User: How does a small protein grip an exposed strand edge, where backbone groups need hydrogen-bond partners and greasy side chains lie among charged ones? That is the problem on this DRBM domain-containing protein from Sordariales.

Target: MAYCRWTDMLKEICRVNNIAEPEYKLFSDRRGGRTAWSSTVYVSGAPYNSRFWYDGQYLQNAREDAAEVALKCIMPVLMCSPASSPSTSSTTPNLGRRY

Starting 93-residue minibinder: SPYSVNAQAYVKDGYVIPEIKLRLPGEKVTLIIRRLYDDLSDSEPLVVKASLLDGNGNIIKIKIEIGKKSVTVTLYDENGNFLDKDTVKVKNQ

In silico complex, binder last:
Amino acid sequence: MAYCRWTDMLKEICRVNNIAEPEYKLFSDRRGGRTAWSSTVYVSGAPYNSRFWYDGQYLQNAREDAAEVALKCIMPVLMCSPASSPSTSSTTPNLGRRY
Amino acid sequence: SPYSVNAQAYVKDGYVIPEIKLRLPGEKVTLIIRRLYDDLSDSEPLVVKASLLDGNGNIIKIKIEIGKKSVTVTLYDENGNFLDKDTVKVKNQ
């Protein structure tokens, strides 16, 4: 059984709501021989920033962090919109499991 | 090839700023190195390594070699096989 990543869930939520695919930018900073990464994901042009900085071997975790932030911000708005009734199957992952 | 890299590099406030666009299966990702505090040398470029997943969950390894005059970015799969490469001159601004 495949695990649902925050990046996969955000992509699916955008798809079923006819929102363009999320776009990721990853930013690095380097001090004293160390490189750390953060991410911003753009959903309909709105930026959502990762909360933490990650080593380069965990660059995907920076993307997952930003996607989690984005989903937690936009899901309440989508649920409250008068036109937010999805017509497709319930493929939304369990969003509360991680904490 | 479903994997490609396009790099640009310019000088801003005395720093080399690489901007790297990745096209991966199911994903488009941009990497931006905001700040470099090291002295740069083309004979011994600064190496930055990272890894991330493409849209199918495959591991992609990224090697960024940052010199004073040029930047090279190379993509490899999880087994170290070559996928794509770009080398660009640093543009002054």
């Amino acid at each position: 059984m495949a695990y649902c990543r925050w990046t996969d869930m955000l992509k699916e939520i955008c798809r079923v709501n006819n929102i363009a695919e999320p776009e990721y930018k990853l930013f690095s900073d380097r001090r004293g021989g160390r490189t750390a990464w953060s991410s911003t994901v753009y959903v309909s042009g709105a930026p959502y920033n990762s909360r933490f900085w990650y080593d380069g071997q965990y660059l995907q975790n920076a993307r997952e962090d930003a996607a989690e932030v984005a989903l937690k911000c936009i899901m309440p708005v989508l649920m409250c919109s008068p036109a937010s009734s999805p017509s497709t199957s319930s493929t939304t992952p369990n969003l509360g499991r991680r904490y | 090839s479903p994997y490609s890299v396009n790099a640009q590099a310019y000088v801003k406030d005395g720093y080399v700023i690489p901007e790297i666009k990745l096209r991966l299966p199911g994903e488009k990702v941009t990497l931006i190195i905001r700040r470099l505090y090291d002295d740069l040398s083309d004979s011994e470029p600064l190496v930055v390594k990272a890894s991330l997943l493409d849209g199918n969950g495959n591991i992609i390894k990224i090697k960024i070699e940052i010199g004073k005059k040029s930047v090279t970015v190379t993509l490899y799969d999880e087994n170290g096989n070559f996928l794509d490469k770009d080398t660009v001159k640093v543009k002054n601004q």

Reply: All structures here are models, so every effect on binding is computed, not measured. Initially, binder strand 3 pairs with the target's backbone from Y24 to R30, while strand 4 lies against target T35, G56 and the helix bearing L59, Q60 and R63. Each step is compared with the parent, the best design so far.

User: The first step is V29Q+L46V. Binder V29, in strand 3, packs against target L26, and L46, in strand 4, against target R30. What happens?

Reply: The pair is predicted to impair binding greatly, and no reliable pose emerges. A polar amide probably suits the target's leucine poorly, though shortening binder L46 may also matter.

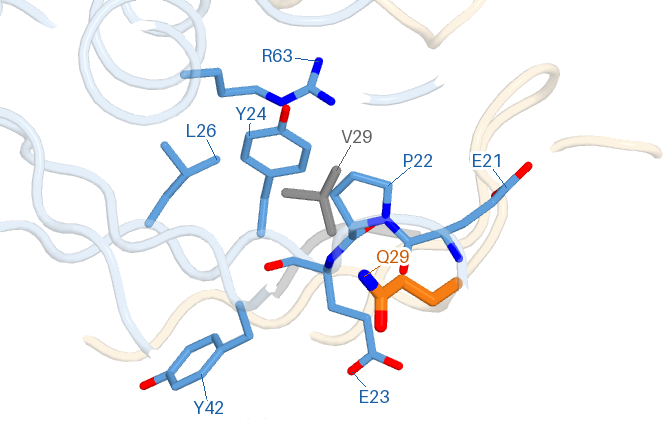
V29Q overlaid on the parent's pose near target Y24, L26 and R63, with the old side chain gray, the new orange and target residues blue. Only one of the repeated predictions is pictured each time, with dashes for its possible hydrogen bonds; the text goes by what most predictions agree on, which may be fewer bonds.

User: What about I32V+L36P, both in strand 3? Binder I32 makes backbone hydrogen bonds to target L26 and S28 and rests on F27; binder L36 grazes target R30.

Reply: This is predicted to improve binding and becomes the parent. V32 keeps those contacts, while P36 makes no lasting one. Binder I33 gains target W37 and binder R35 hydrogen-bonds to target T35, although binder Y37 and L46 leave target R30. Proline may reshape the strand's end, but its effect isn't isolated.

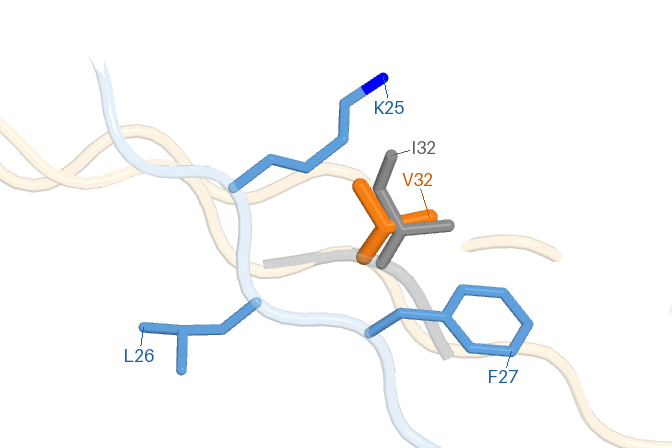
I32V beside target K25, L26 and F27.

User: Next is R35K+L53R. Binder R35 hydrogen-bonds to target S28 and T35; binder L53, in strand 4, lies against target R5 and Q60.

Reply: These changes are predicted to impair binding. K35 keeps only the T35 bond and sits near target R30, while R53 approaches target R5. Repulsion between positive charges plausibly costs something at both places.

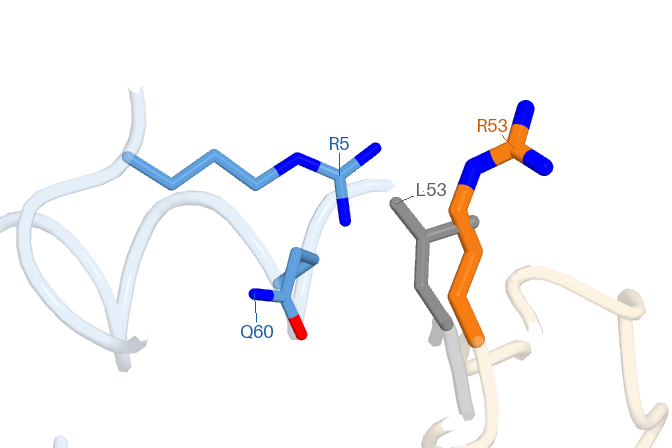
L53R beside target R5 and Q60.

User: And V29I+V32I? Binder V29 touches target L26, and V32 pairs with the target strand over F27.

Reply: The combination is predicted to improve binding, so both are carried forward. I29 reaches target R63 as well as L26, and the restored I32 keeps valine's contacts. The extra methyl group at 29 may fill space between the target's strand and helix.

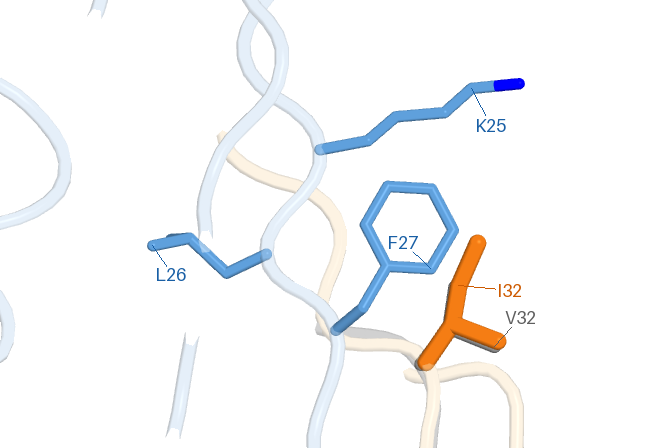
V32I beside target K25, L26 and F27.

User: How does E27D+I33W fare? In strand 3, binder E27 forms a salt bridge with target R63, and I33 nestles against target S28 and W37.

Reply: It is predicted to impair binding severely, leaving the placement uncertain. Aspartate may be too short for the bridge, or tryptophan too large for its space.

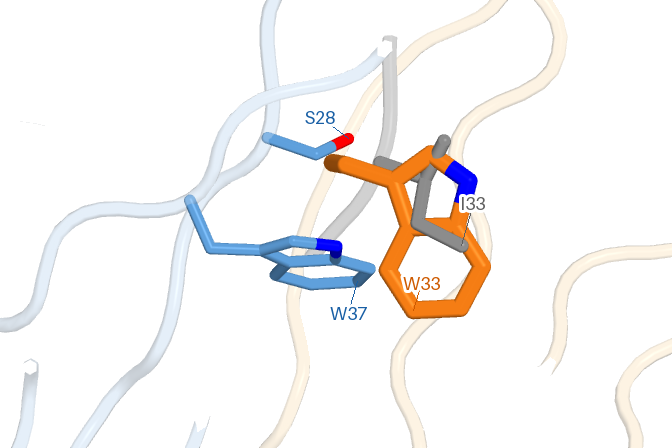
I33W beside target S28 and W37.

User: Consider I32W+R35W+L53H. Binder I32 covers target F27, R35 bonds to target S28 and T35 and touches D29, and L53 meets target Q60.

Reply: Together they are predicted to impair binding greatly. W32 preserves the strand pairing, H53 adds a backbone hydrogen bond to target Q60, and binder V48 meets target T35. W35, however, merely packs against target R30 and T35. Losing arginine's hydrogen bonds is one likely cost.

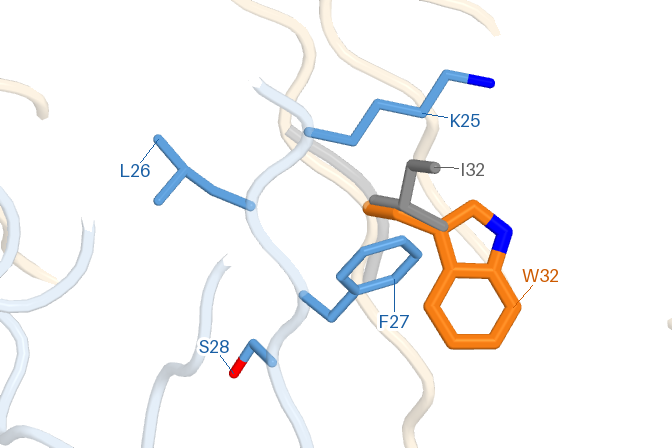
I32W beside target K25, L26, F27 and S28.

User: What of I32T+L53Y+I64F? Binder I32 and L53 contact target F27 and Q60 respectively, while I64, in strand 5, brushes target W37.

Reply: This step is predicted to impair binding. T32 holds the same contacts, Y53 adds target R5 and a backbone bond to Q60, and F64 packs on target W37, which binder V48 loses. Threonine may cover the aromatic F27 less favorably, but the contacts give no clear explanation.

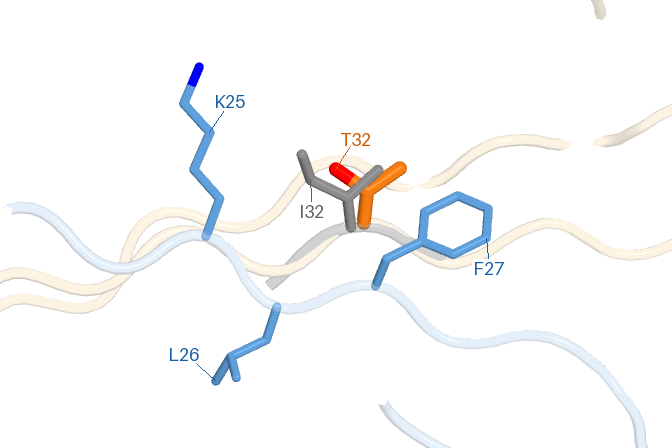
I32T beside target K25, L26 and F27.

User: Then I33P+R34D? Binder I33 touches target S28 and W37; its neighbor R34 pairs with the S28 backbone and forms a salt bridge with target D29.

Reply: They are predicted to impair binding sharply, with no dependable model of the complex. Proline lacks a backbone NH and tends to disrupt strands, while aspartate could repel target D29.

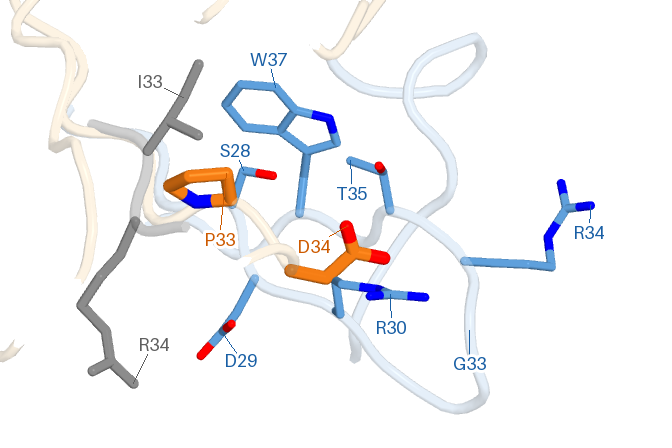
I33P+R34D overlaid on the parent's pose near target S28, D29 and W37.

User: Take I32R+A50I+S51E. Binder I32 sits on target F27. In strand 4, A50 touches target G56 and L59, and S51 hydrogen-bonds to the backbones of G56 and Q57.

Reply: The trio is predicted to impair binding heavily. R32 stays paired, but E51 loses both bonds, and I50 contacts target W37 and L59. Binder V48 leaves W37, while L52 and L53 gain target L26 and R63. Bulk at 50 may pry strand 4 away from G56.

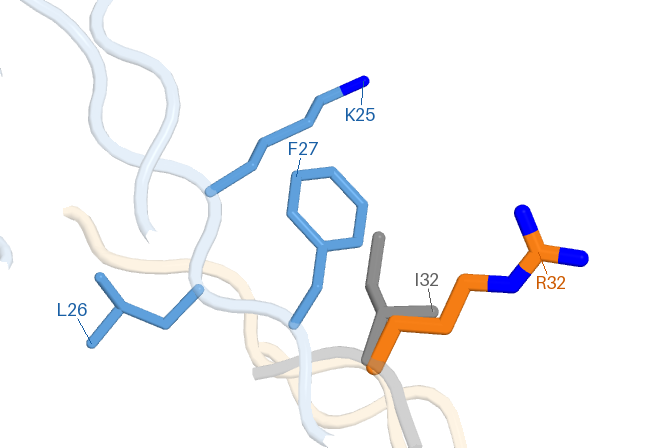
I32R beside target K25, L26 and F27.

User: What follows from R34Q+D39P? Binder R34 bonds to target S28 and D29, and D39, in a loop, skims target R30.

Reply: The pair is predicted to impair binding. Q34 keeps the backbone bond and touches target F27 but loses the salt bridge; P39 has no stable contact. Binder I33 loses target S28, and binder R35 its bond to target T35. These losses seem to outweigh the gains, including a bridge from binder D42 to target R30.

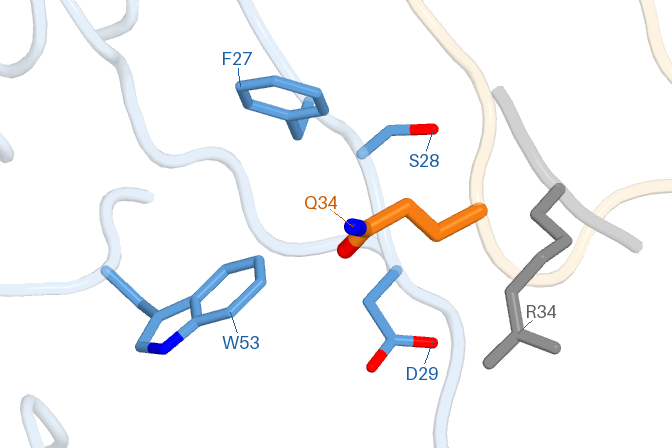
R34Q beside target F27, S28, D29 and W53.

User: And I29N+S51A? Binder I29 lies against target L26 and R63, while S51 bonds to target G56 and Q57.

Reply: This is predicted to impair binding drastically, and no convincing pose remains. Like glutamine earlier, asparagine brings a polar group to a greasy contact. Alanine also removes serine's hydroxyl, so either could contribute.

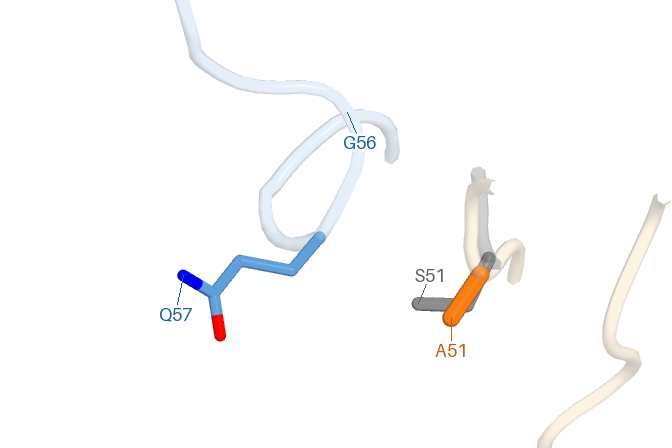
S51A overlaid on the parent's pose near target G56 and Q57.

User: How about T30L+K49N? Binder T30 pairs with the backbone of target Y24 and L26, and K49, in strand 4, only grazes target G56.

Reply: These are predicted to impair binding greatly, with the docking left unresolved. The contacts don't say why, though leucine and asparagine both favor strands less than the residues they replace.

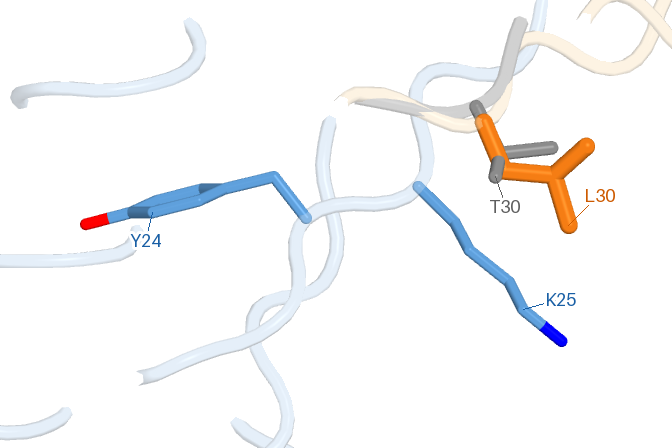
T30L overlaid on the parent's pose near target Y24 and K25.

User: Now I33F+R34K. Binder I33 contacts target S28 and W37, and R34 holds target S28 and D29.

Reply: Despite keeping the charge, the step is predicted to impair binding severely. F33 retains both neighbors, but K34 loses its backbone bond and salt bridge, hardly reaching S28. The larger ring may push the strands apart, or lysine may be a poor substitute.

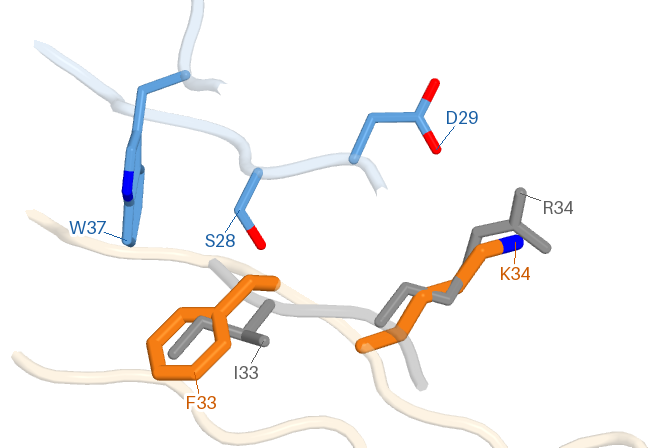
I33F+R34K beside target S28, D29 and W37.

User: What does G26A+S51D do? The backbone of binder G26, in a loop, bonds to target K11; binder S51 bonds to target G56 and Q57.

Reply: It is predicted to leave binding essentially unchanged, so the parent stays. A26 keeps K11, D51 keeps G56 but loses Q57, and binder L52 gains target L26. The surviving bonds use the backbone, which may explain the tolerance.

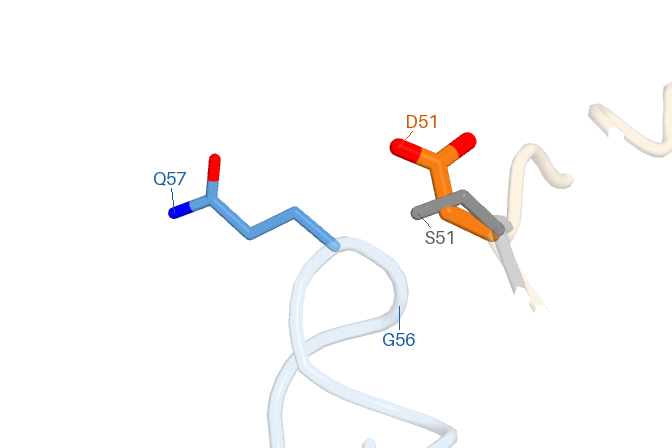
S51D beside target G56 and Q57.

User: Next, K28H+I33Y. Binder K28, in strand 3, brushes target Y24, and I33 packs against target S28 and W37.

Reply: The two are predicted to impair binding greatly. H28 makes no lasting contact, and Y33 keeps isoleucine's partners. Yet binder I29 loses target L26, V48 loses target W37, and R35 nears the like-charged target R30. All three aromatics at 33 accompany large predicted losses, suggesting crowding, although none appears alone.

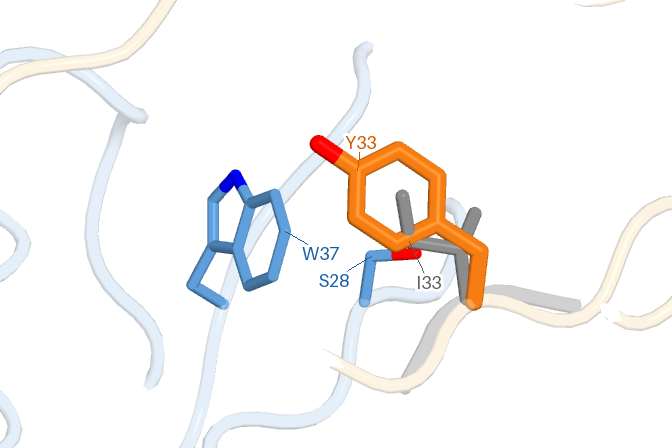
I33Y beside target S28 and W37.

User: And E27K+I64D? Binder E27 bridges to target R63, and I64 lightly touches target W37.

Reply: This is predicted to impair binding sharply, yielding no trustworthy pose. Lysine would turn attraction to R63 into repulsion, and a carboxylate at 64 could disturb hydrophobic packing within the binder.

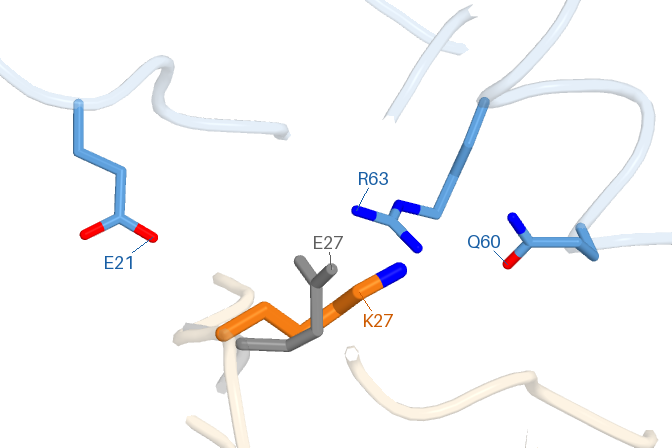
E27K overlaid on the parent's pose near target E21, Q60 and R63.

User: Consider S51Q+L52I+G55S. Binder S51 bonds to target G56 and Q57, L52 rests on target L59 and R63, and loop residue G55 has no regular partner.

Reply: The set is predicted to improve binding and becomes the parent. Q51 keeps the G56 bond and packs against Q57, I52 retains leucine's partners, and S55 adds a backbone hydrogen bond to target R5. Binder V48 loses target W37. The new bond and isoleucine's preference for strands may both help.

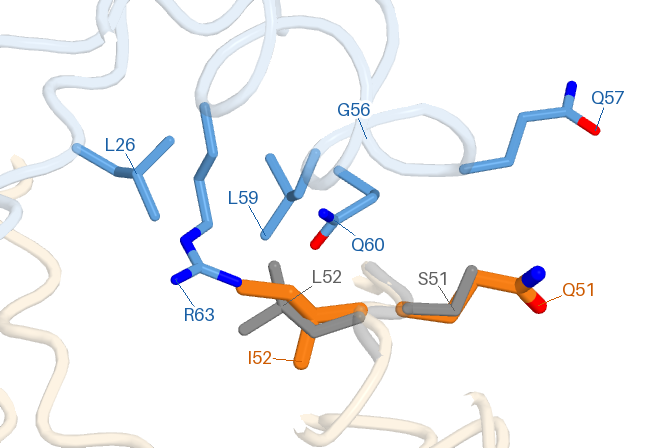
S51Q+L52I among target L26, G56, Q57, L59, Q60 and R63.

User: What about S1G+I52L? Binder S1, at the chain's start, makes no steady contact; I52 touches target L59 and R63.

Reply: They are predicted to impair binding. G1 remains uninvolved, while L52 adds target Q60. Binder L53 and D54 gain target R5, but binder E27 nears the negative target D8. With position 1 making no contact, the likelier cause is that isoleucine's shape suits 52 better.

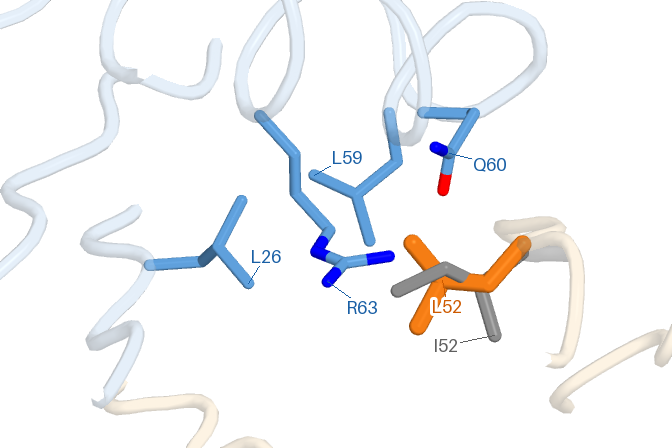
I52L among target L26, L59, Q60 and R63.

User: And L46Y+I64E? Neither binder residue, in strands 4 and 5, steadily touches the target in this parent.

Reply: The pair is predicted to impair binding greatly. Y46 hydrogen-bonds to target T35 and E64 grazes W37, but the binder shifts, and its R35 loses target S28, R30 and T35. Tyrosine may displace that arginine, or the acid at 64 may unsettle packing, as aspartate might.

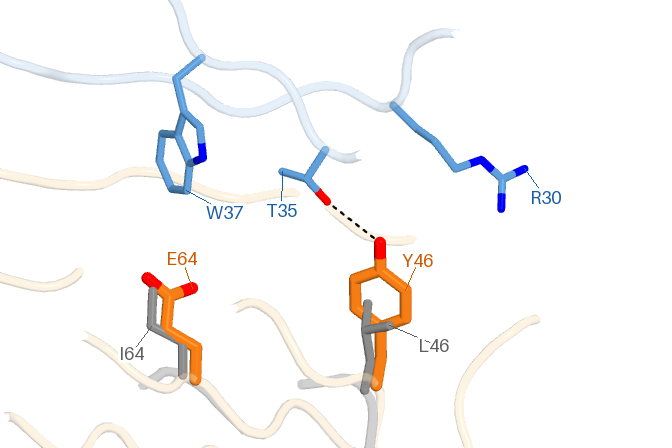
L46Y+I64E near target R30, T35 and W37.

User: Which design comes out best?

Reply: The one carrying V29I+L36P+S51Q+L52I+G55S, which has a confidently modeled interface and is predicted to improve binding greatly over the start.

Its sequence: SPYSVNAQAYVKDGYVIPEIKLRLPGEKITLIIRRPYDDLSDSEPLVVKAQILDSNGNIIKIKIEIGKKSVTVTLYDENGNFLDKDTVKVKNQ

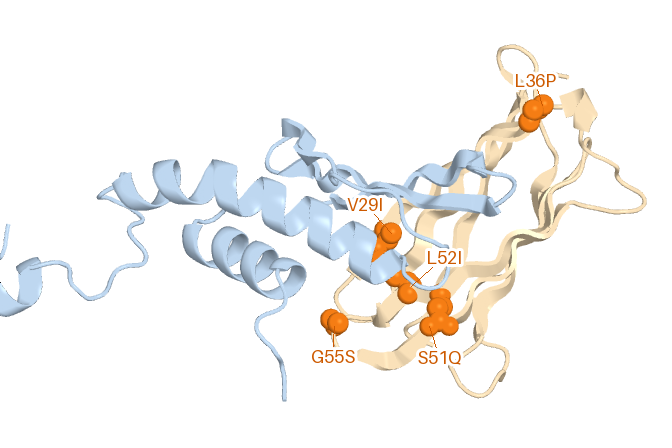
The final complex, with the target pale blue, the binder pale orange and side chains that differ from the start as orange spheres.

User: So what does this target want from a binder?

Reply: The predictions favor a strand paired through binder positions 30 and 32 with target Y24, L26 and S28. Branched hydrophobic side chains support it: binder I29 against target L26 and R63, L31 and I33 against W37, and I32 over F27. Binder E27 supplies an acid for target R63, and binder R35 hydrogen-bonds to target S28 and T35. Arginine also seems preferable at 34, although the final model shows no firm contact there.

Along the second strand, they favor a small residue at binder 50, backbone pairing from 51 to target G56, isoleucine at 52 against target L59, and leucine at 53 against Q60. Backbone bonds from binder 26 and 55 to target K11 and R5 complete the interface.

Since changes come in groups, the cautions are inferences: avoid polar amides at binder 29, aromatics or proline at 33, positive charge at 27 or 53, and acids at 64. Extra contacts alone need not improve predicted binding, especially when they cost existing hydrogen bonds.